User: The target is endoribonuclease YoeB from Lachnospiraceae.

Target sequence: MRNLMWQSDAWQEYLEFQSNKTMLKRINLLLKDVMRNGYDASYGKVELLKGDFTGYASIRIDQKNRIIFEADESMVVVIQCGNHYKDH

Starting minibinder: GPAALERAIEEVARRAVAVLRRLGLARGFDPESEPGRFILRRFAKRHNRAIYDDPDALRRFRERVAELLQ

This is the structural model for those sequences.
């Protein structure tokens, strides 16, 4: 199982879900799957990003929210955890 | 040579900063944090193996990214 690191902004986005138990449970399940399986995670729809974003992947939390991450054999780095728009 | 490596560091650093800005990561990005080092090391691996394989070049690459983000 890989270690998990958070880019600081992604951690702040994650903390915003603490009052939404259903969403928090889904995010935690998705993260656990990514820590185990990397890009082969199957609990959500993993999309490998392309072009200039090669090396990053997106996994859908719901219609509005995604996790963006990068992984190798030992580590997952979460770089976004929330909506794909910048407004709140 | 050394001059070619320095030019490569500049080119790859500018490309990394452009990508970080498009992902919305540039404002809070610390190249010397553990997540920042991970991201930039993998960026170097994808774009220029001479930077990736040389610890001093990789460090200078991170330093240049930090300068460009200021």
């Amino acid at each position: 199982m890989r270690n998990l690191m958070w880019q600081s902004d992604a951690w702040q986005e994650y903390l915003e879900f603490q009052s939404n138990k259903t969403m928090l449970k889904r995010i935690n399940l998705l993260l656990k799957d990514v820590m185990r399986n990397g890009y082969d995670a199957s609990y959500g729809k993993v999309e490998l990003l392309k072009g200039d974003f090669t090396g990053y992947a997106s996994i859908r939390i719901d219609q509005k929210n995604r996790i963006i991450f990068e992984a190798d054999e030992s580590m997952v780095v979460v770089i976004q955890c929330g909506n794909h728009y910048k407004d709140h | 040579g050394p001059a070619a490596l320095e030019r490569a560091i500049e080119e790859v650093a500018r490309r990394a900063v452009a990508v970080l800005r498009r992902l919305g990561l540039a404002r809070g990005f610390d190249p010397e944090s553990e997540p920042g080092r991970f991201i930039l090391r993998r960026f170097a691996k994808r774009h220029n193996r001479a930077i990736y394989d040389d610890p001093d070049a990789l460090r200078r690459f991170r330093e240049r990214v930090a300068e460009l983000l200021q």

All structures and binding effects here are computed rather than measured, so they may be mistaken.

What does the binder edit Arg22→His do?

Reply: Arg22, in helix 1, forms a salt bridge with target Asp52 and rests against target Phe53. The predicted effect is negative. No reliable binding arrangement emerges for this variant, so its contacts are unknown, but a shorter, mostly neutral histidine probably cannot replace the charge pairing.

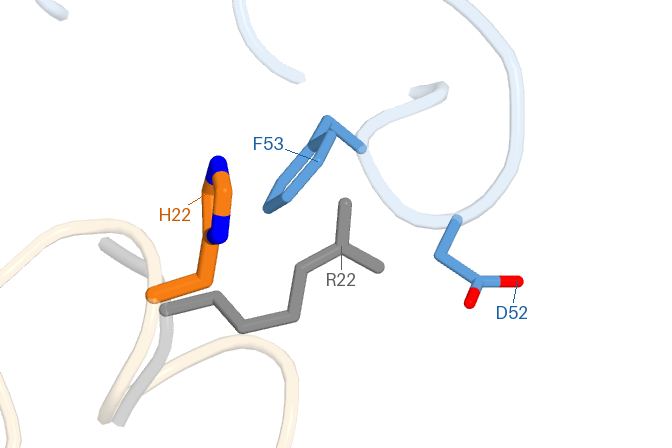
Arg22→His, with the old side chain in gray, the new one in orange, and target Asp52 and Phe53 in blue. Only one of the repeated predictions is pictured each time, with dashes for its possible hydrogen bonds; the description keeps to bonds found in a majority of the models.

User: What about Arg22→Tyr, replacing the same contacts?

Reply: This variant is also a poorer predicted binder than the starting design, which remains the parent. Its placement on the target is again uncertain. Tyrosine could in principle lie against target Phe53, but it offers no positive charge for Asp52.

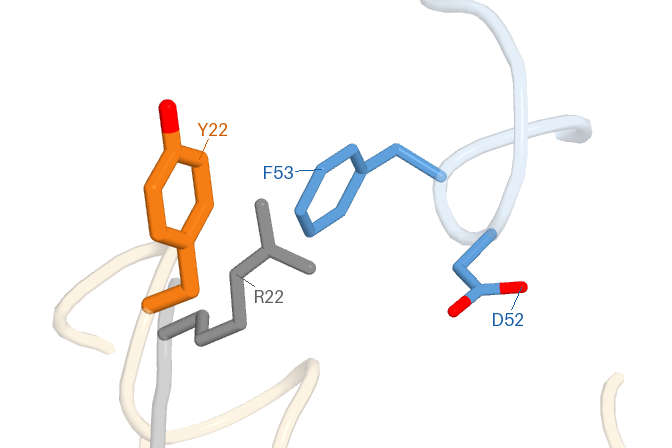
Arg22→Tyr beside target Asp52 and Phe53.

User: How does Glu34→Leu fare?

Reply: Glu34, in helix 2, only grazes target Met5. Predicted affinity is essentially unchanged, and the edit is not kept. Leucine settles against Met5, and binder Leu25 picks up target Gln7, but these additions apparently count for little.

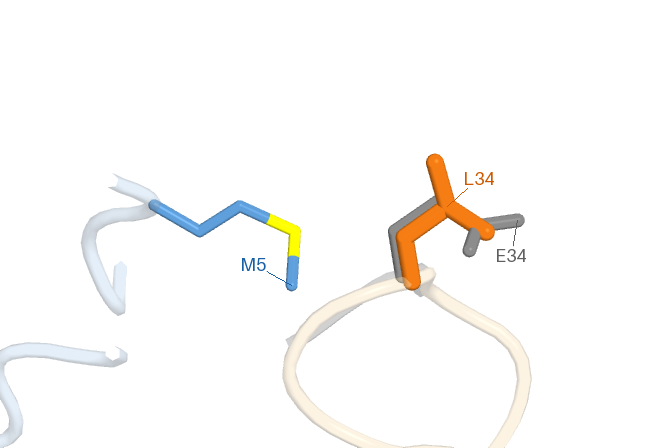
Glu34→Leu near target Met5.

User: And Leu25→Ile?

Reply: Leu25 lies in the loop after helix 1, against target Ile79. The edit is expected to enhance affinity, so this variant becomes the parent. Isoleucine keeps Ile79 and adds target Gln7, while binder Ile39 now meets Ile79 too. Branching closer to the backbone may fit the loop more snugly to this patch.

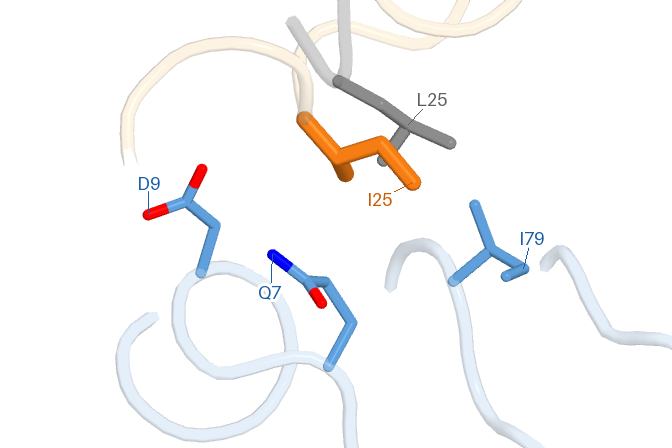
Leu25→Ile with target Gln7, Asp9 and Ile79.

User: What does the same swap do in helix 1, as Leu23→Ile?

Reply: Leu23 nestles against target Phe53 and Tyr56 and makes a backbone hydrogen bond to target Gln80. The variant underperforms in silico, so leucine stays. Isoleucine retains all those contacts, which leaves the result unexplained. Its branching may be less suited to the helix or to the neighboring rings.

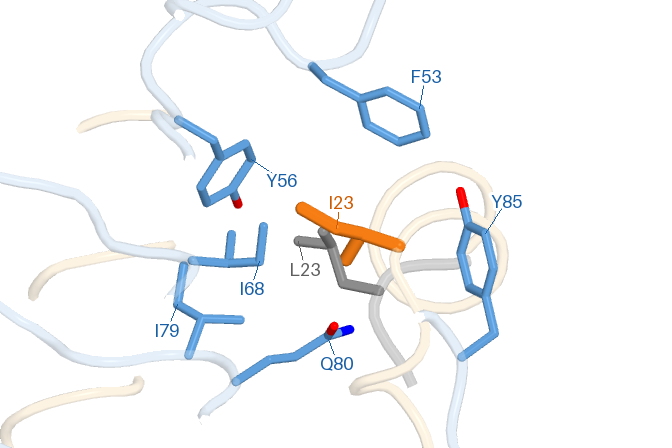
Leu23→Ile among target residues including Phe53, Tyr56 and Gln80.

User: What happens with Phe38→His?

Reply: From helix 2, Phe38 covers a broad patch of the target: Met5, Glu70, Ala71, Asp72, Met75 and Val77. Histidine is disfavored by the calculation and is dropped. It keeps the methionines and valine and hydrogen bonds to Asp72, but no longer lies against Glu70 and Ala71. The polar bond seems a poor trade for a larger hydrophobic ring.

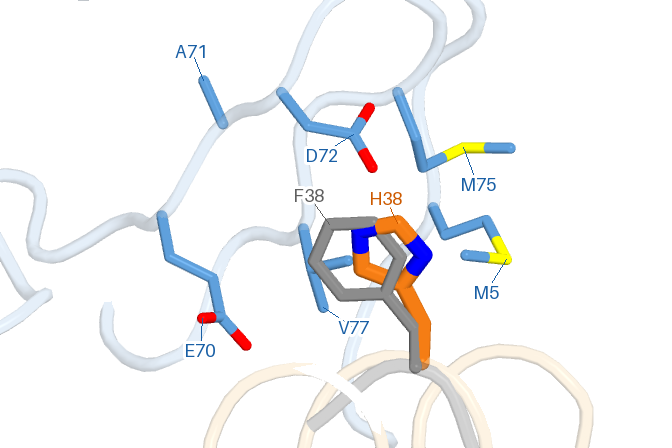
Phe38→His with target Met5, Glu70, Ala71, Asp72, Met75 and Val77.

User: How about Arg27→Asn?

Reply: Arg27, in the loop, has only marginal contact with target Asp9. The predicted effect is neutral, and the parent stands. Asparagine is just as loosely engaged, suggesting that neither side chain contributes much.

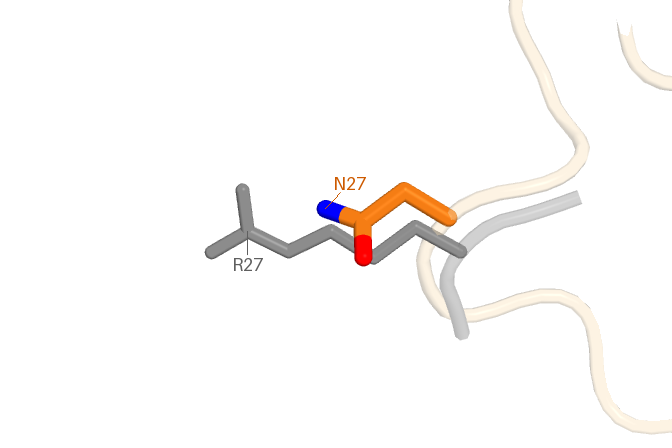
Arg27→Asn, with no target residue near enough to draw.

User: What does Arg22→His do now that the parent carries Ile25?

Reply: Arg22 still pairs with target Asp52 and leans on Phe53. The edit is again expected to reduce affinity, so arginine stays. This time the modelled complex is interpretable: histidine touches Phe53, but the salt bridge is gone. That supports the idea that charge pairing is what both histidine and tyrosine lack.

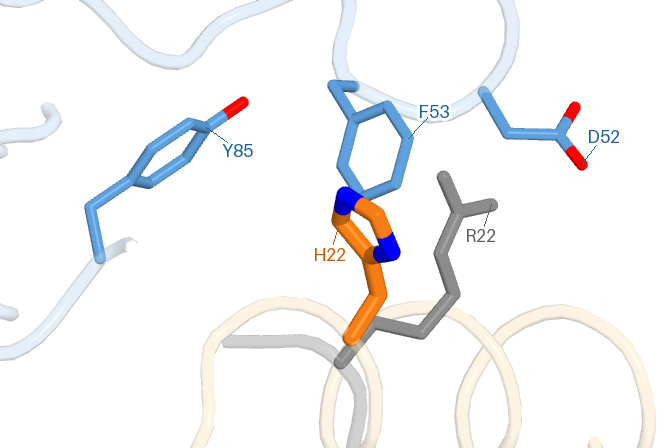
Arg22→His with target Asp52, Phe53 and Tyr85.

User: And Ile39→His?

Reply: Ile39, in helix 2, sits against target Val77 and Ile79. The variant performs about like the parent in silico and is not adopted. Histidine leaves those residues to lie against target Tyr56 and hydrogen bond with it and Glu70. Binder Val19 also reaches Tyr56, and the backbone of binder Pro35 bonds to target Gln7, but binder Arg46 loses its salt bridge to Glu70. The gains and losses plausibly cancel.

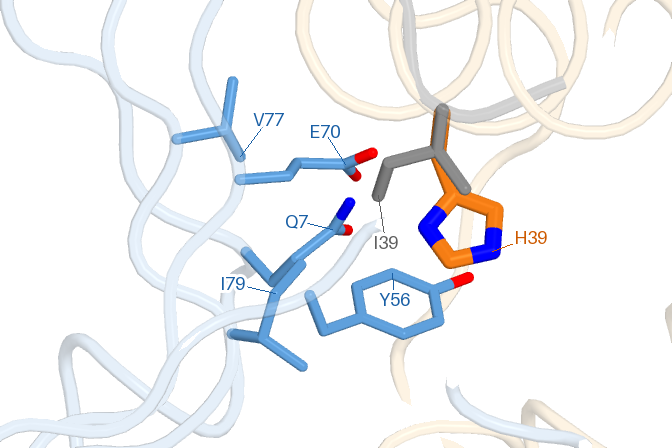
Ile39→His with target Gln7, Tyr56, Glu70, Val77 and Ile79.

User: What comes of Leu23→Met?

Reply: Leu23 touches target Phe53 and Tyr56, with its backbone bonded to Gln80. The calculation shows no real preference, so leucine remains. Methionine preserves these contacts; binder Arg22 fits closer to target Asp52, while binder Ile25 slips off target Gln7. A flexible chain may mimic leucine here more easily than isoleucine can.

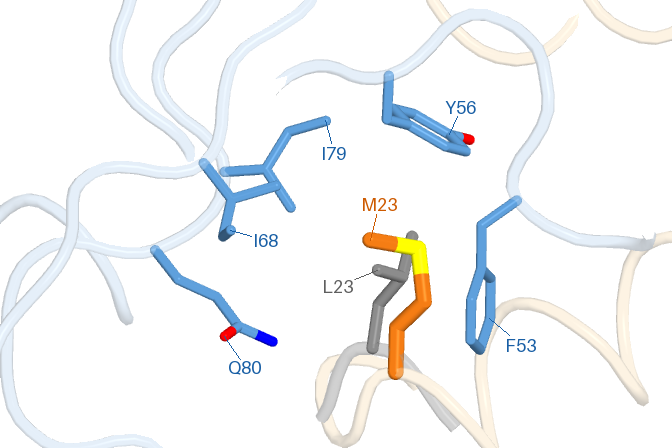
Leu23→Met among target residues including Phe53, Tyr56 and Gln80.

User: How does Gly28→Asn do?

Reply: Gly28, in the loop, just brushes target Gln7 and Ser8. The predicted effect is positive, and Asn28 joins Ile25 in the parent. Its backbone hydrogen bonds to Ser8, while its side chain rests on target Asp9 and hydrogen bonds to it. The benefit probably comes from placing an amide donor by a carboxylate that glycine has no side chain to reach.

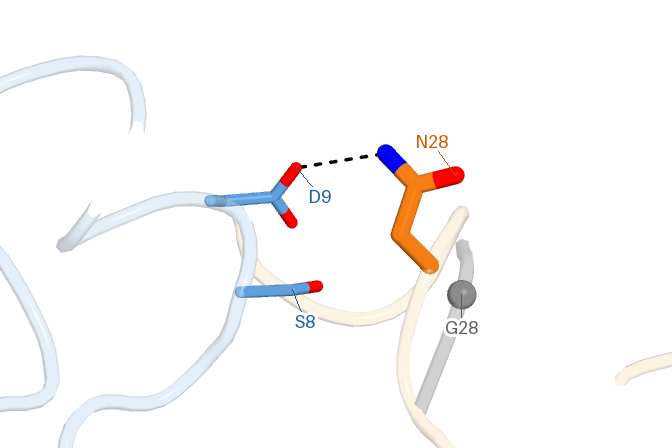
Gly28→Asn beside target Ser8 and Asp9.

User: What about Phe38→Leu?

Reply: Phe38 spans target Met5, Met75, Val77 and the stretch from Glu70 to Asp72. This variant is a far poorer predicted binder and is discarded. Leucine holds only Met75 and Val77. Binder Arg42 also rearranges, moving its hydrogen bond from the backbone of target Ala71 to that of Met75, lying against Ala71 and gaining a salt bridge to Asp72. Taken with the histidine result, this suggests that the patch needs a side chain both broad and hydrophobic.

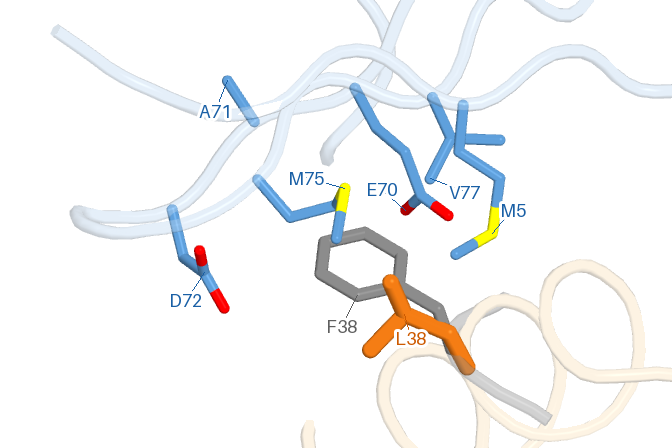
Phe38→Leu with target Met5, Glu70, Ala71, Asp72, Met75 and Val77.

User: And Ile39→Met?

Reply: In the parent, Ile39 contacts target Val77 and Ile79. The variant outperforms the parent in silico, so Met39 is carried forward. Methionine keeps both partners and extends to target Gln7 and Tyr56. Nearby, binder Val19, Phe29 and Pro35 gain contact with target Tyr56, Gln7 and Val77, respectively. Its likely advantage is reaching Tyr56 without giving up the hydrophobic pair, as histidine does.

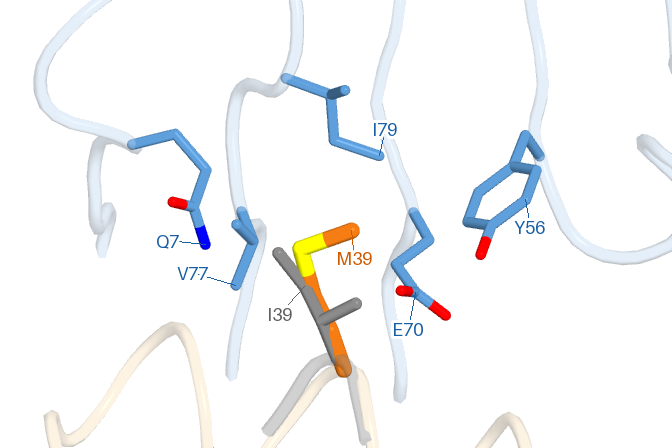
Ile39→Met with target Gln7, Tyr56, Glu70, Val77 and Ile79.

User: What does Arg46→Ala do?

Reply: Arg46, in helix 2, forms a salt bridge with target Glu70, hydrogen bonds to target Tyr56 and the Thr54 backbone, and lies along Gly55. The edit is expected to reduce affinity and is not kept. Alanine makes no lasting contact with the target, presumably lacking the length and charge that this polar network requires.

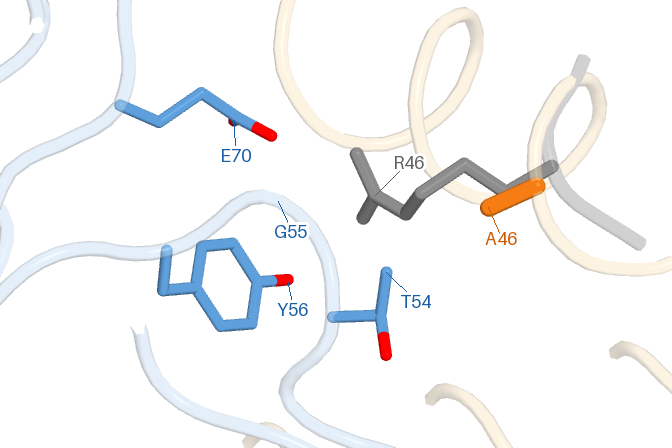
Arg46→Ala with target Thr54, Gly55, Tyr56 and Glu70.

User: How about Ile25→His?

Reply: Ile25 rests on target Gln7 and Ile79. The calculation disfavors the edit, leaving the parent as it is. Histidine keeps both contacts and adds a hydrogen bond to the Ile79 backbone, while binder Pro35 meets target Trp6, so the contacts do not explain the decline. Partly burying a polar ring may cost more than the bond returns.

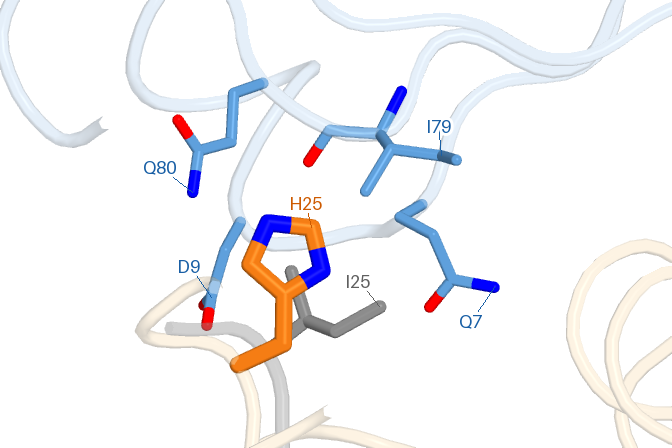
Ile25→His with target Gln7, Asp9, Ile79 and Gln80.

User: What happens with Pro35→Lys?

Reply: Pro35, early in helix 2, tucks against target Met5 and Val77. The predicted effect is strongly negative, so proline stays. The variant has no dependable modelled placement from which to read contacts. A long, charged side chain probably fits this hydrophobic spot badly, and proline may also help shape the start of the helix.

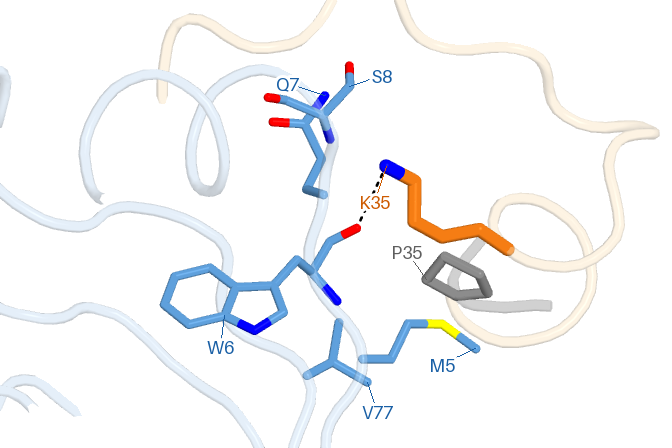
Pro35→Lys among target residues including Met5, Trp6 and Val77.

User: And Gly36→Ile?

Reply: Gly36, in helix 2, scarcely reaches target Gln7. The variant underperforms by a wide margin in silico and is set aside. Isoleucine engages Gln7 no better. Binder Pro35 gains target Trp6 and Gln7, but binder Asn28 loses its hold on target Asp9, and binder Phe29 leaves Gln7. The added bulk appears to push the binder's loop out of position.

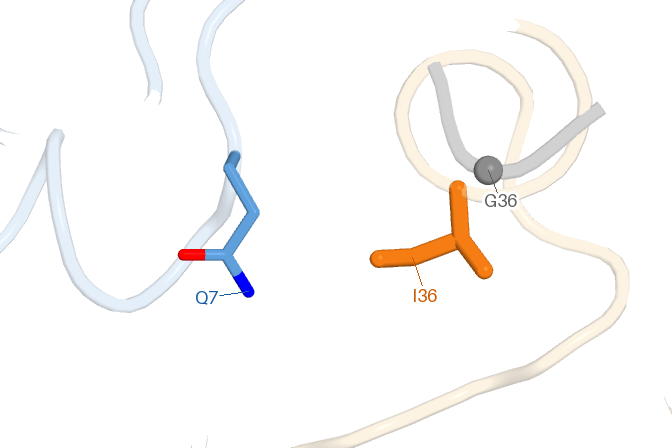
Gly36→Ile near target Gln7.

User: Which design is best overall, and what does this target want from a binder?

Reply: The best design combines Leu25→Ile, Gly28→Asn and Ile39→Met. It is a far better predicted binder than the starting design, with a confidently modelled interface.

Its sequence: GPAALERAIEEVARRAVAVLRRLGIARNFDPESEPGRFMLRRFAKRHNRAIYDDPDALRRFRERVAELLQ

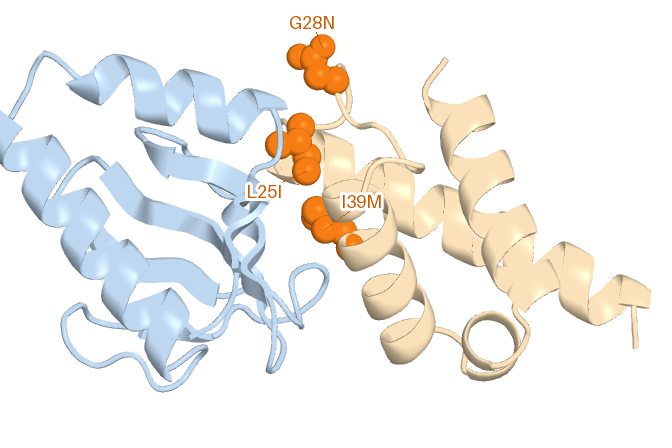
The final complex, with the target in pale blue, the binder in pale orange, and the side chains from Leu25→Ile, Gly28→Asn and Ile39→Met as orange spheres.

The predictions favor a hydrophobic center fitted to the target strands bearing Met5, Met75, Val77 and Ile79. On the binder, that means a broad nonpolar ring at position 38, a compact proline at 35, a long, flexible methionine at 39 and an isoleucine at 25. Alongside, binder Val19 and Leu23 cover target Phe53 and Tyr56, with methionine tolerated at 23.

Around that center, they favor partners for the target's acidic residues: binder Arg22 for Asp52, Arg42 and Arg46 for Glu70, and Asn28 for Asp9. The roles of Val19 and Arg42 rest on modelled contacts alone, since no variant changes them.

The calculations argue against giving up the arginine at binder position 22 or 46, placing histidine at 25 or 38, or using leucine at 38, isoleucine at 23 or lysine at 35. Position 36 seems best left as glycine. Extra contacts alone do not ensure a predicted gain: the favored edits extend the interface while preserving what is already there.